The target was a HicB family protein from Bacilli, possibly a single domain of it. The site combined a helical face with neighboring strands and loops, and the binder was an antibody Fv.

Target sequence: MKYFAILHKNKNNQFEVSFPDLAPAAATFGDTLEEAIESAHDSLTGYLLTAEDYNEVVTAPTNNPSIFKIQGSDIIVPVEVNLEFERIKEQNN

Starting binder: VH: EVQLVESGAEVKKPGSSVKVSCKASGDTFSTYAISWVRQAPGQGLEWMGGILPKRGITNYAQKFQGRVTITADESTSTAYMELSSLRSEDTAVYYCARLGPFSITPTGLRGPILVWGQGTTVTVSS VL: QSALTQPASVSGSLGQSVTISCTGSSSDVGGYGFFSWYQQHPGKAPNLMIYDTNRPKGVSNRFSGSKSGNTASLTISGLQAEDEADYYCSSSDDSGNLVFGGGTKLTVL

Predicted complex (target, then binder):
Amino acid sequence: MKYFAILHKNKNNQFEVSFPDLAPAAATFGDTLEEAIESAHDSLTGYLLTAEDYNEVVTAPTNNPSIFKIQGSDIIVPVEVNLEFERIKEQNN
Amino acid sequence: EVQLVESGAEVKKPGSSVKVSCKASGDTFSTYAISWVRQAPGQGLEWMGGILPKRGITNYAQKFQGRVTITADESTSTAYMELSSLRSEDTAVYYCARLGPFSITPTGLRGPILVWGQGTTVTVSS
Amino acid sequence: QSALTQPASVSGSLGQSVTISCTGSSSDVGGYGFFSWYQQHPGKAPNLMIYDTNRPKGVSNRFSGSKSGNTASLTISGLQAEDEADYYCSSSDDSGNLVFGGGTKLTVL
Repeated sequence: MKYFAILHKNKNNQFEVSFPDLAPAAATFGDTLEEAIESAHDSLTGYLLTAEDYNEVVTAPTNNPSIFKIQGSDIIVPVEVNLEFERIKEQNN
Repeated sequence: EVQLVESGAEVKKPGSSVKVSCKASGDTFSTYAISWVRQAPGQGLEWMGGILPKRGITNYAQKFQGRVTITADESTSTAYMELSSLRSEDTAVYYCARLGPFSITPTGLRGPILVWGQGTTVTVSS
Repeated sequence: QSALTQPASVSGSLGQSVTISCTGSSSDVGGYGFFSWYQQHPGKAPNLMIYDTNRPKGVSNRFSGSKSGNTASLTISGLQAEDEADYYCSSSDDSGNLVFGGGTKLTVL
């Protein structure tokens, strides 16, 4: 499954992560761009696994990110999660 | 289906410590966000703190800062809450709980509680 | 640092509707949290009824939630005897602390 994340650099130079299709769920952050992208994957994975565990309906991902409202220096990142692989992966991969 | 099973009831003396365990069923324990909530007899729910094992994130309610330690053992799919310097007002039922949808902040986790353990009664008496 | 205020008790007759309010002491609580509602029967663990305006699977459509500014409301329609319980609202504050309201005892007449 693939969702677009918006990375917004805040006044403390942290990257705030949001998923417009899921907001406020799966929101996270990182102190660097690399950490924020990794955290986005982890947060989205946790959200999707939880929804699957409880058979919750998840908002379908928007495939055209040009419709998202963003600020000047925001970064749009595609975040892809394979739930089957995440189920069988050992922790901390 | 995910279940949370807590350790058995405990009777403690003032000044001692208690450590309550919370074993999760299922294969993805490290991705669970676990919270601890207590309820004194006839009282409301009181959040104590939480942990996200995958990220090593732990946060505590201000009231319990310095007395509570929340940990997790991923190899046994078990979360722990340890409360030290027990007083009679710490007599309560202690729940572990799994968050549903959640977000991560620099200081903790936000989200509703989806699954509750059965509760562990801790009685503090002299 | 935030507090949630609920009425101590509400009552309603079988088949009627009741609404339980929950007000944050600060708009920051409403701005950061998954405003949620829990039902608790005596001697049992709480159960999630509503988060924001969403109903988890298995929760009756007689339960609905709404939110405006600092105030959330839980509405229970078609009251049944088993709805007699304690109800707690909850939200997260700016620091990620989970805050509970004081609880509302619902009596079904």

Residues were numbered sequentially along each chain, and those marked heavy or light belong to the binder. All structures and effects came from computational prediction, not measurement.

At the start, heavy Phe102 and Ile104 in CDR-H3 paired backbone to backbone with target Ala26 and Ala27. Heavy Lys54 formed a salt bridge with target Asp42, and heavy Leu114 lay against target Tyr54. Each candidate was built on the template, meaning the best design so far.

For the heavy I104N candidate, predicted affinity declined. The isoleucine had rested against target Thr28 and Phe29, and with asparagine no reliable complex emerged. A polar amide was probably a poor substitute for a branched hydrocarbon beside that ring.

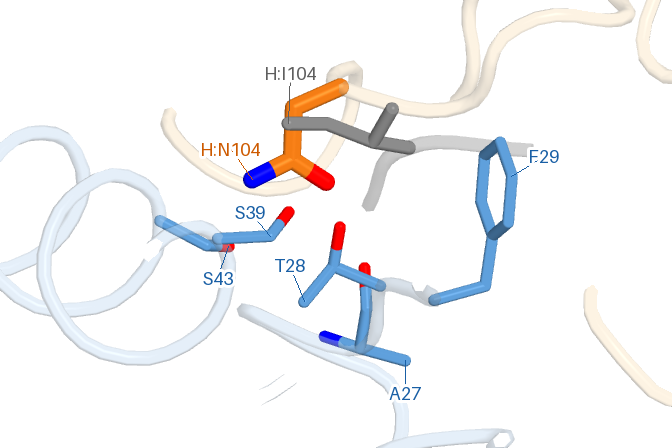
Heavy I104N is overlaid on the earlier pose near target Ala27, Thr28 and Phe29, with the old side chain gray, the new one orange and the target blue. Dashes in these pictures mark polar contacts in a single prediction; the discussion ignores those that don't recur across predictions.

With light F34N, the binder was expected to bind about as tightly, and the template stayed. Packing against target Pro24 and Ala25 disappeared and the pose shifted, breaking the backbone bond of heavy Phe102. New contacts with target Thr50, Tyr54 and Glu56 may have compensated.

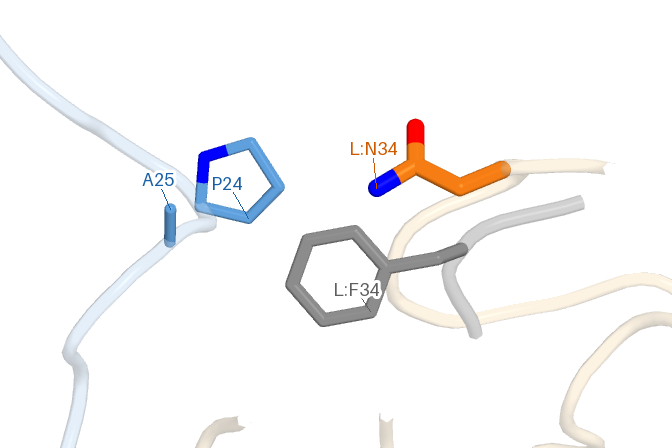
Light F34N is shown with target Pro24 and Ala25.

Heavy T28N/Y32Q/T105E rendered the modelled binder less sticky toward the target. The original threonines had only grazed the target, and the tyrosine had made no lasting contact. The candidate could not be placed with confidence, which those sparse contacts did not explain.

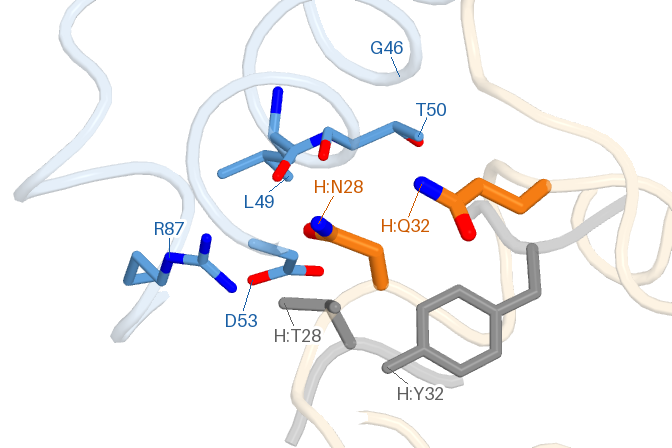
Heavy T28N/Y32Q is overlaid on the earlier pose near target Gly46, Asp53 and Arg87.

For heavy F102N, computed affinity improved, and this candidate became the template. Asparagine kept the backbone pairing with target Ala26 and added a backbone hydrogen bond to target Ser43. The pose shifted, bringing heavy Tyr32 against target Gly46, heavy Arg55 against target Phe29, and heavy Lys54 into a salt bridge with target Glu38. Removing the bulky ring may have let the heavy chain settle more closely.

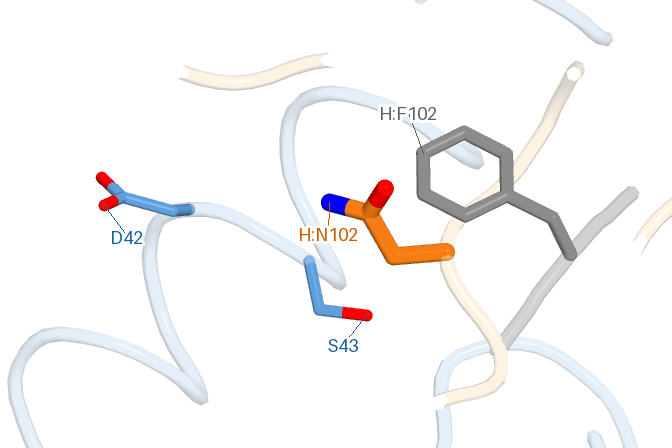
Heavy F102N is shown with target Asp42 and Ser43.

With heavy Y32A/P101V and light N54R, the binder was expected to bind less tightly. Heavy Tyr32 and Pro101 had covered target Gly46, Tyr47 and Thr50, while light Asn54 had hydrogen-bonded to target Glu56. No dependable pose remained, and any of the mutations could have been responsible.

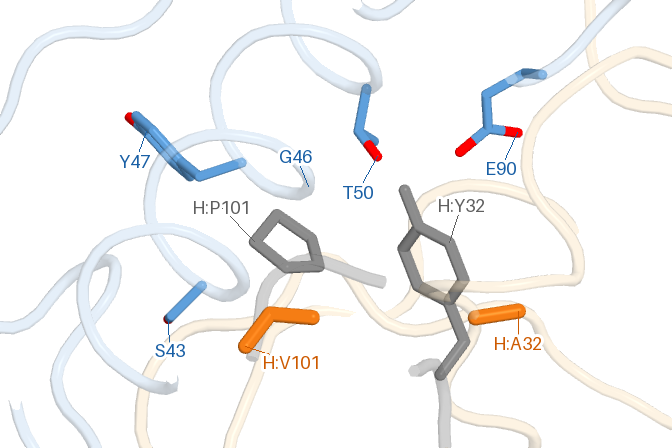
Heavy Y32A/P101V is shown with target Gly46, Tyr47 and Thr50.

Heavy P101E/P106A with light N54G made the binder far less sticky in the prediction, leaving its placement uncertain. Heavy Pro101 had met target Tyr47 and Thr50, heavy Pro106 target Gln14 and Phe29, and light Asn54 target Glu56. Prolines also restrict the backbone, so replacing them may have loosened CDR-H3.

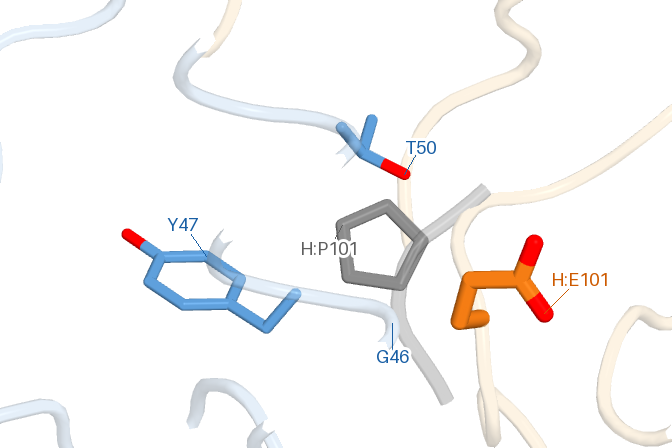
Heavy P101E is shown with target Gly46, Tyr47 and Thr50.

For heavy D27Q/I104S with light F34L, predicted affinity fell sharply, and no convincing complex formed. Heavy Asp27 had only brushed target Glu90, whereas heavy Ile104 had leaned on target Phe29 and light Phe34 on target Ala25. The polar serine echoed the earlier I104N result, although its effect was not isolated.

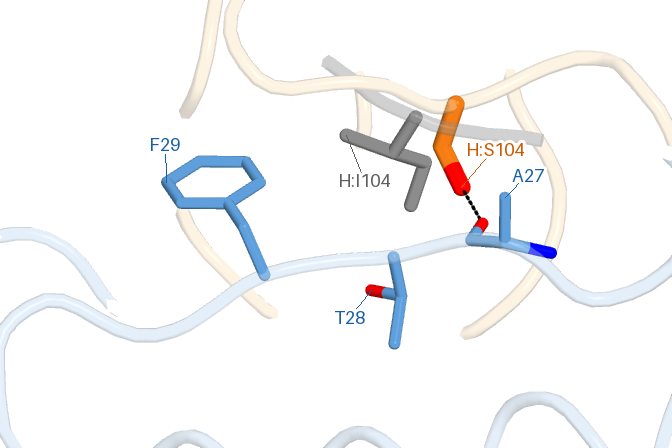
Heavy I104S is shown with target Ala27, Thr28 and Phe29.

With heavy S103A/R110F, the binder was expected to bind more tightly, and both mutations entered the template. Alanine skimmed target Pro24 and Ala27 just as serine had, and neither residue at heavy position 110 engaged the target steadily. The contacts did not explain the gain.

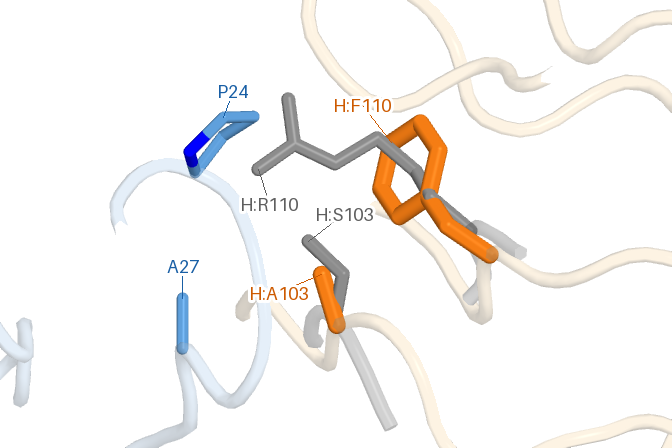
Heavy S103A/R110F is shown with target Pro24 and Ala27.

Heavy Y32F with light Y32F/R55M rendered the modelled binder less sticky. Heavy Phe32 still covered target Gly46 but, lacking a hydroxyl, lost the hydrogen bond and packing with target Glu90. The mutated light residues kept their contacts, though light Asp52 came close to the similarly charged target Glu56. Either change could have contributed.

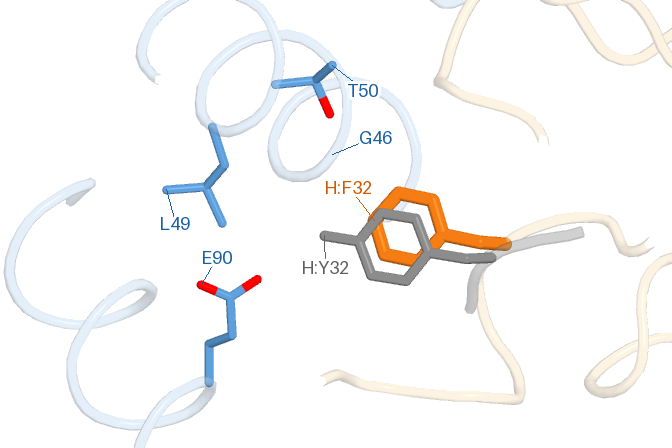
Heavy Y32F is shown with target Gly46 and Glu90.

For heavy K54R/P106R with light Y32D, computed affinity dropped steeply, with no trustworthy pose. Heavy Lys54 had bridged target Glu38 and Asp42, heavy Pro106 had fitted against target Gln14 and Phe29, and light Tyr32 had touched target Pro24. K54R preserved the charge, but the other mutations put charges at packing positions, a plausible cost.

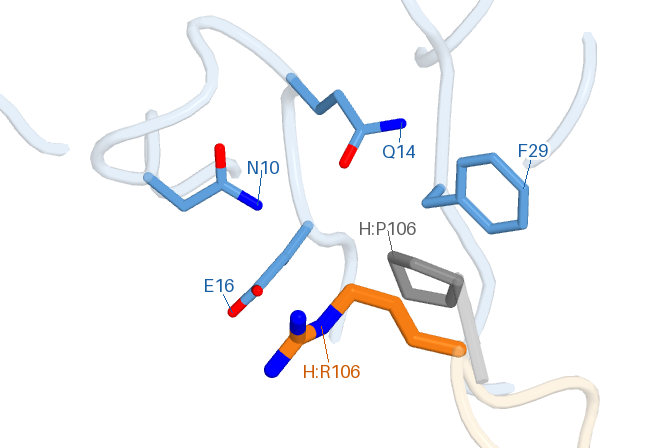
Heavy P106R is shown with target Gln14, Glu16 and Phe29.

With light G31R, the binder was expected to bind about as tightly, so the mutation was not kept. Like glycine, arginine made only glancing contact with target Pro24. A new backbone hydrogen bond between light Arg55 and target Asn55 brought no clear benefit.

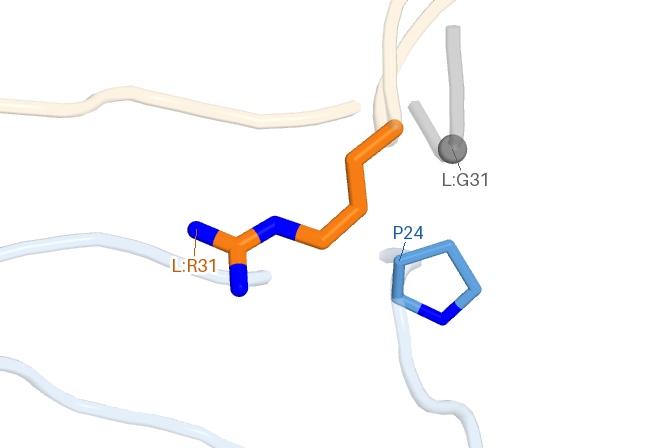
Light G31R is shown with target Pro24.

Heavy Y32F/P101A left the binder less sticky in the prediction. The hydrogen bond to target Glu90 vanished again, and alanine only brushed the helix where proline had pressed against target Gly46 and Thr50. This supported a role for the tyrosine hydroxyl without separating it from the lost packing.

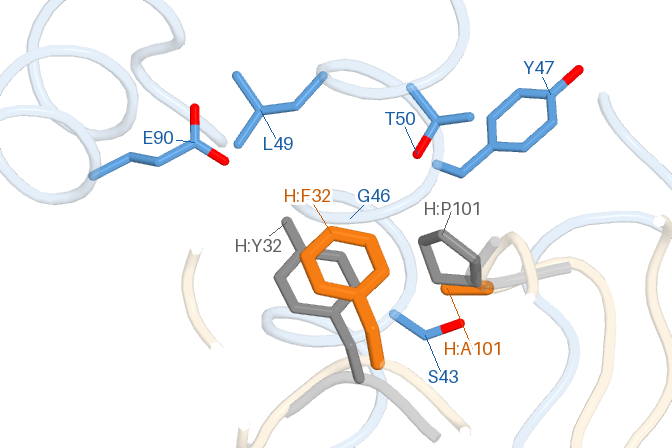
Heavy Y32F/P101A is shown with target Gly46, Thr50 and Glu90.

For heavy T28Y/I104Y with light Y51I, predicted affinity declined greatly. Heavy Tyr28 gained hydrogen bonds to target Glu86, but heavy Tyr32 lost its bond to target Glu90. Heavy Tyr104 kept the backbone pairing without packing against target Thr28 or Phe29, and light Ile51 gave up target Thr50. The new bonds apparently could not repay these losses.

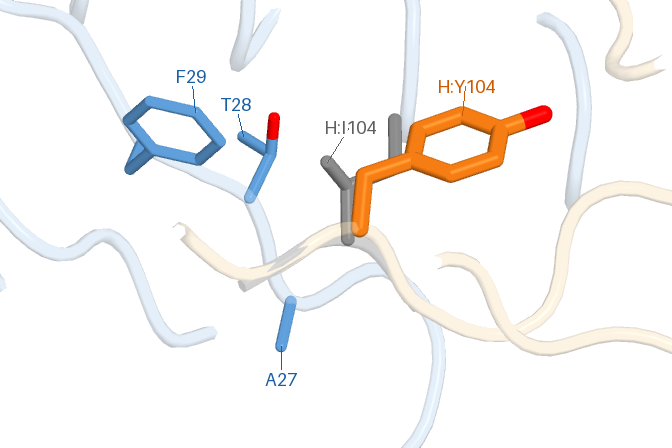
Heavy I104Y is shown with target Ala27, Thr28 and Phe29.

With heavy P101S/I104P, the binder was expected to bind far less tightly, and its position was unresolved. Proline has no backbone amide hydrogen, so it may have disrupted the pairing with target Ala27. Serine may also have sacrificed packing against target Gly46 and Thr50.

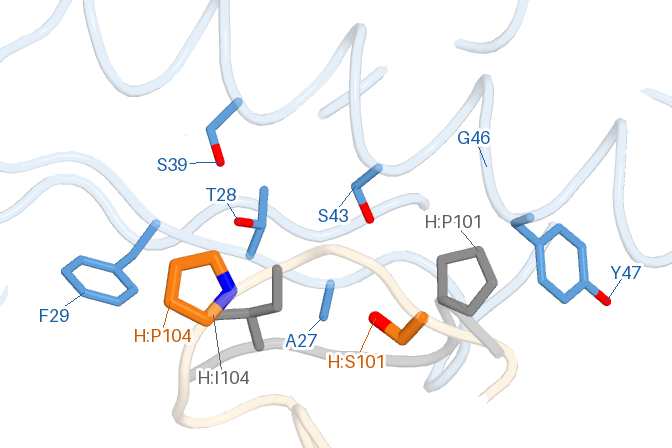
Heavy P101S/I104P is shown with target Ala27, Phe29 and Gly46.

Heavy Y32H/R55D/L114M rendered the modelled binder much less sticky, without a credible pose. Heavy Arg55 had formed a salt bridge with target Glu35 and hydrogen bonds to target Ser39 and the Phe29 backbone, so aspartate there probably met repulsion. The accompanying mutations also put contacts with target Gly46, Glu90 and Tyr54 at risk.

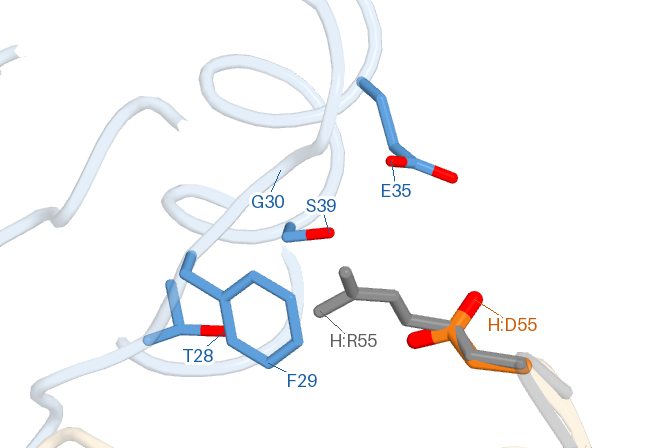
Heavy R55D is overlaid on the earlier pose near target Phe29, Glu35 and Ser39.

For heavy A33I/P112I with light F34Y, computed affinity improved greatly, making this the template. Light Phe34 had by then lacked a stable contact, whereas tyrosine packed against target Glu56 and hydrogen-bonded to it, as light Tyr51 now did too. Heavy Pro106 also reached target Glu16, while light Tyr32 eased off target Pro24. The added hydroxyl offered a likely explanation, but the isoleucines, though not in steady contact with the target, may have helped shape the loops.

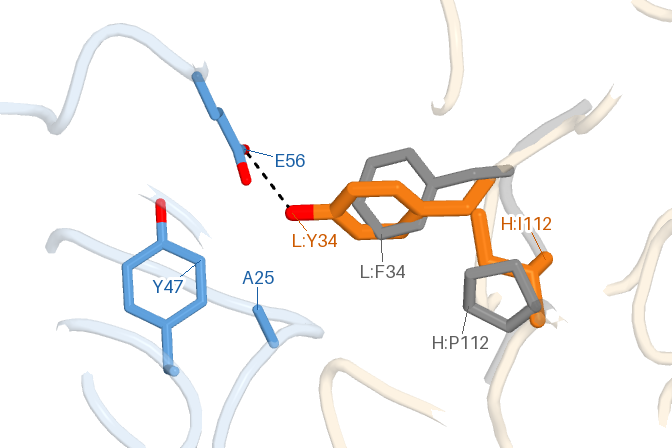
Light F34Y and heavy P112I are shown with target Ala25, Tyr47 and Glu56.

With heavy P106Y and light Y32I/Y51L, the binder was expected to bind much less tightly, and it adopted a different pose. Heavy residue 106 moved from target Gln14, Glu16 and Phe29 to Pro24 and Ala25. Light residue 51 left target Thr50, Tyr54 and Glu56 for Pro24, and light Ile32 met target Ser18. Extra bulk in CDR-H3 and the lost hydrogen bond to target Glu56 may both have disfavored the former arrangement.

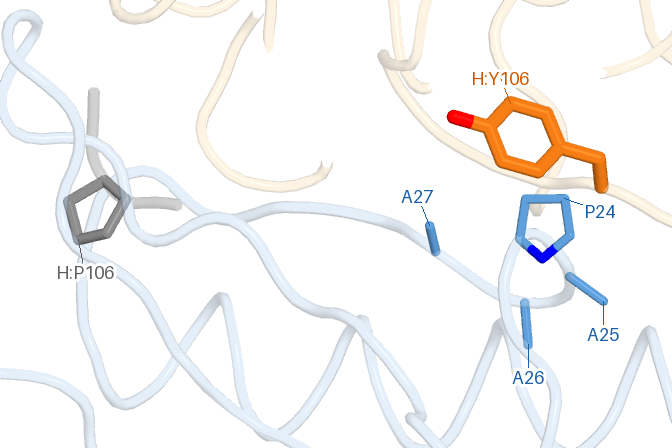
Heavy P106Y is shown near target Pro24 and Ala25, with the old binder overlaid on the new pose.

The best design overall carried heavy A33I/F102N/S103A/R110F/P112I and light F34Y, and it was predicted to bind far better than the start.

Final binder: VH: EVQLVESGAEVKKPGSSVKVSCKASGDTFSTYIISWVRQAPGQGLEWMGGILPKRGITNYAQKFQGRVTITADESTSTAYMELSSLRSEDTAVYYCARLGPNAITPTGLFGIILVWGQGTTVTVSS VL: QSALTQPASVSGSLGQSVTISCTGSSSDVGGYGYFSWYQQHPGKAPNLMIYDTNRPKGVSNRFSGSKSGNTASLTISGLQAEDEADYYCSSSDDSGNLVFGGGTKLTVL

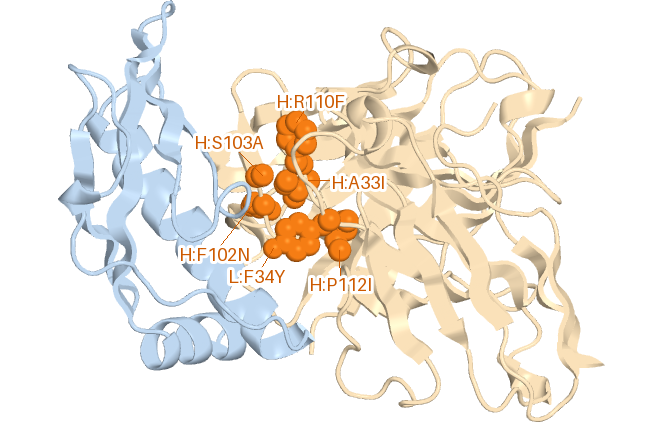
The final complex is shown with the target pale blue, the binder pale orange and the side chains that differ from the start as orange spheres.

The predictions favored a CDR-H3 whose backbone paired with target Ala26 through Thr28, with a compact asparagine at heavy 102, a branched hydrophobic isoleucine at heavy 104 against target Phe29, and prolines at heavy 101 and 106. Around it, they favored complementary partners for the target's acidic residues: positive heavy Lys54 and Arg55 for Glu35, Glu38 and Asp42, and tyrosines at heavy 32 for Glu90 and at light 34 and 51 for Glu56. Heavy Leu114 supplied nonpolar packing against target Tyr54.

They disfavored polar residues, tyrosine or proline at heavy 104, replacement of the contacting CDR-H3 prolines, a negative charge at heavy 55, and removal of the hydrogen-bonding tyrosine hydroxyls. Apart from heavy I104N, these cautions rested on combined mutations, so each individual cost remained an inference.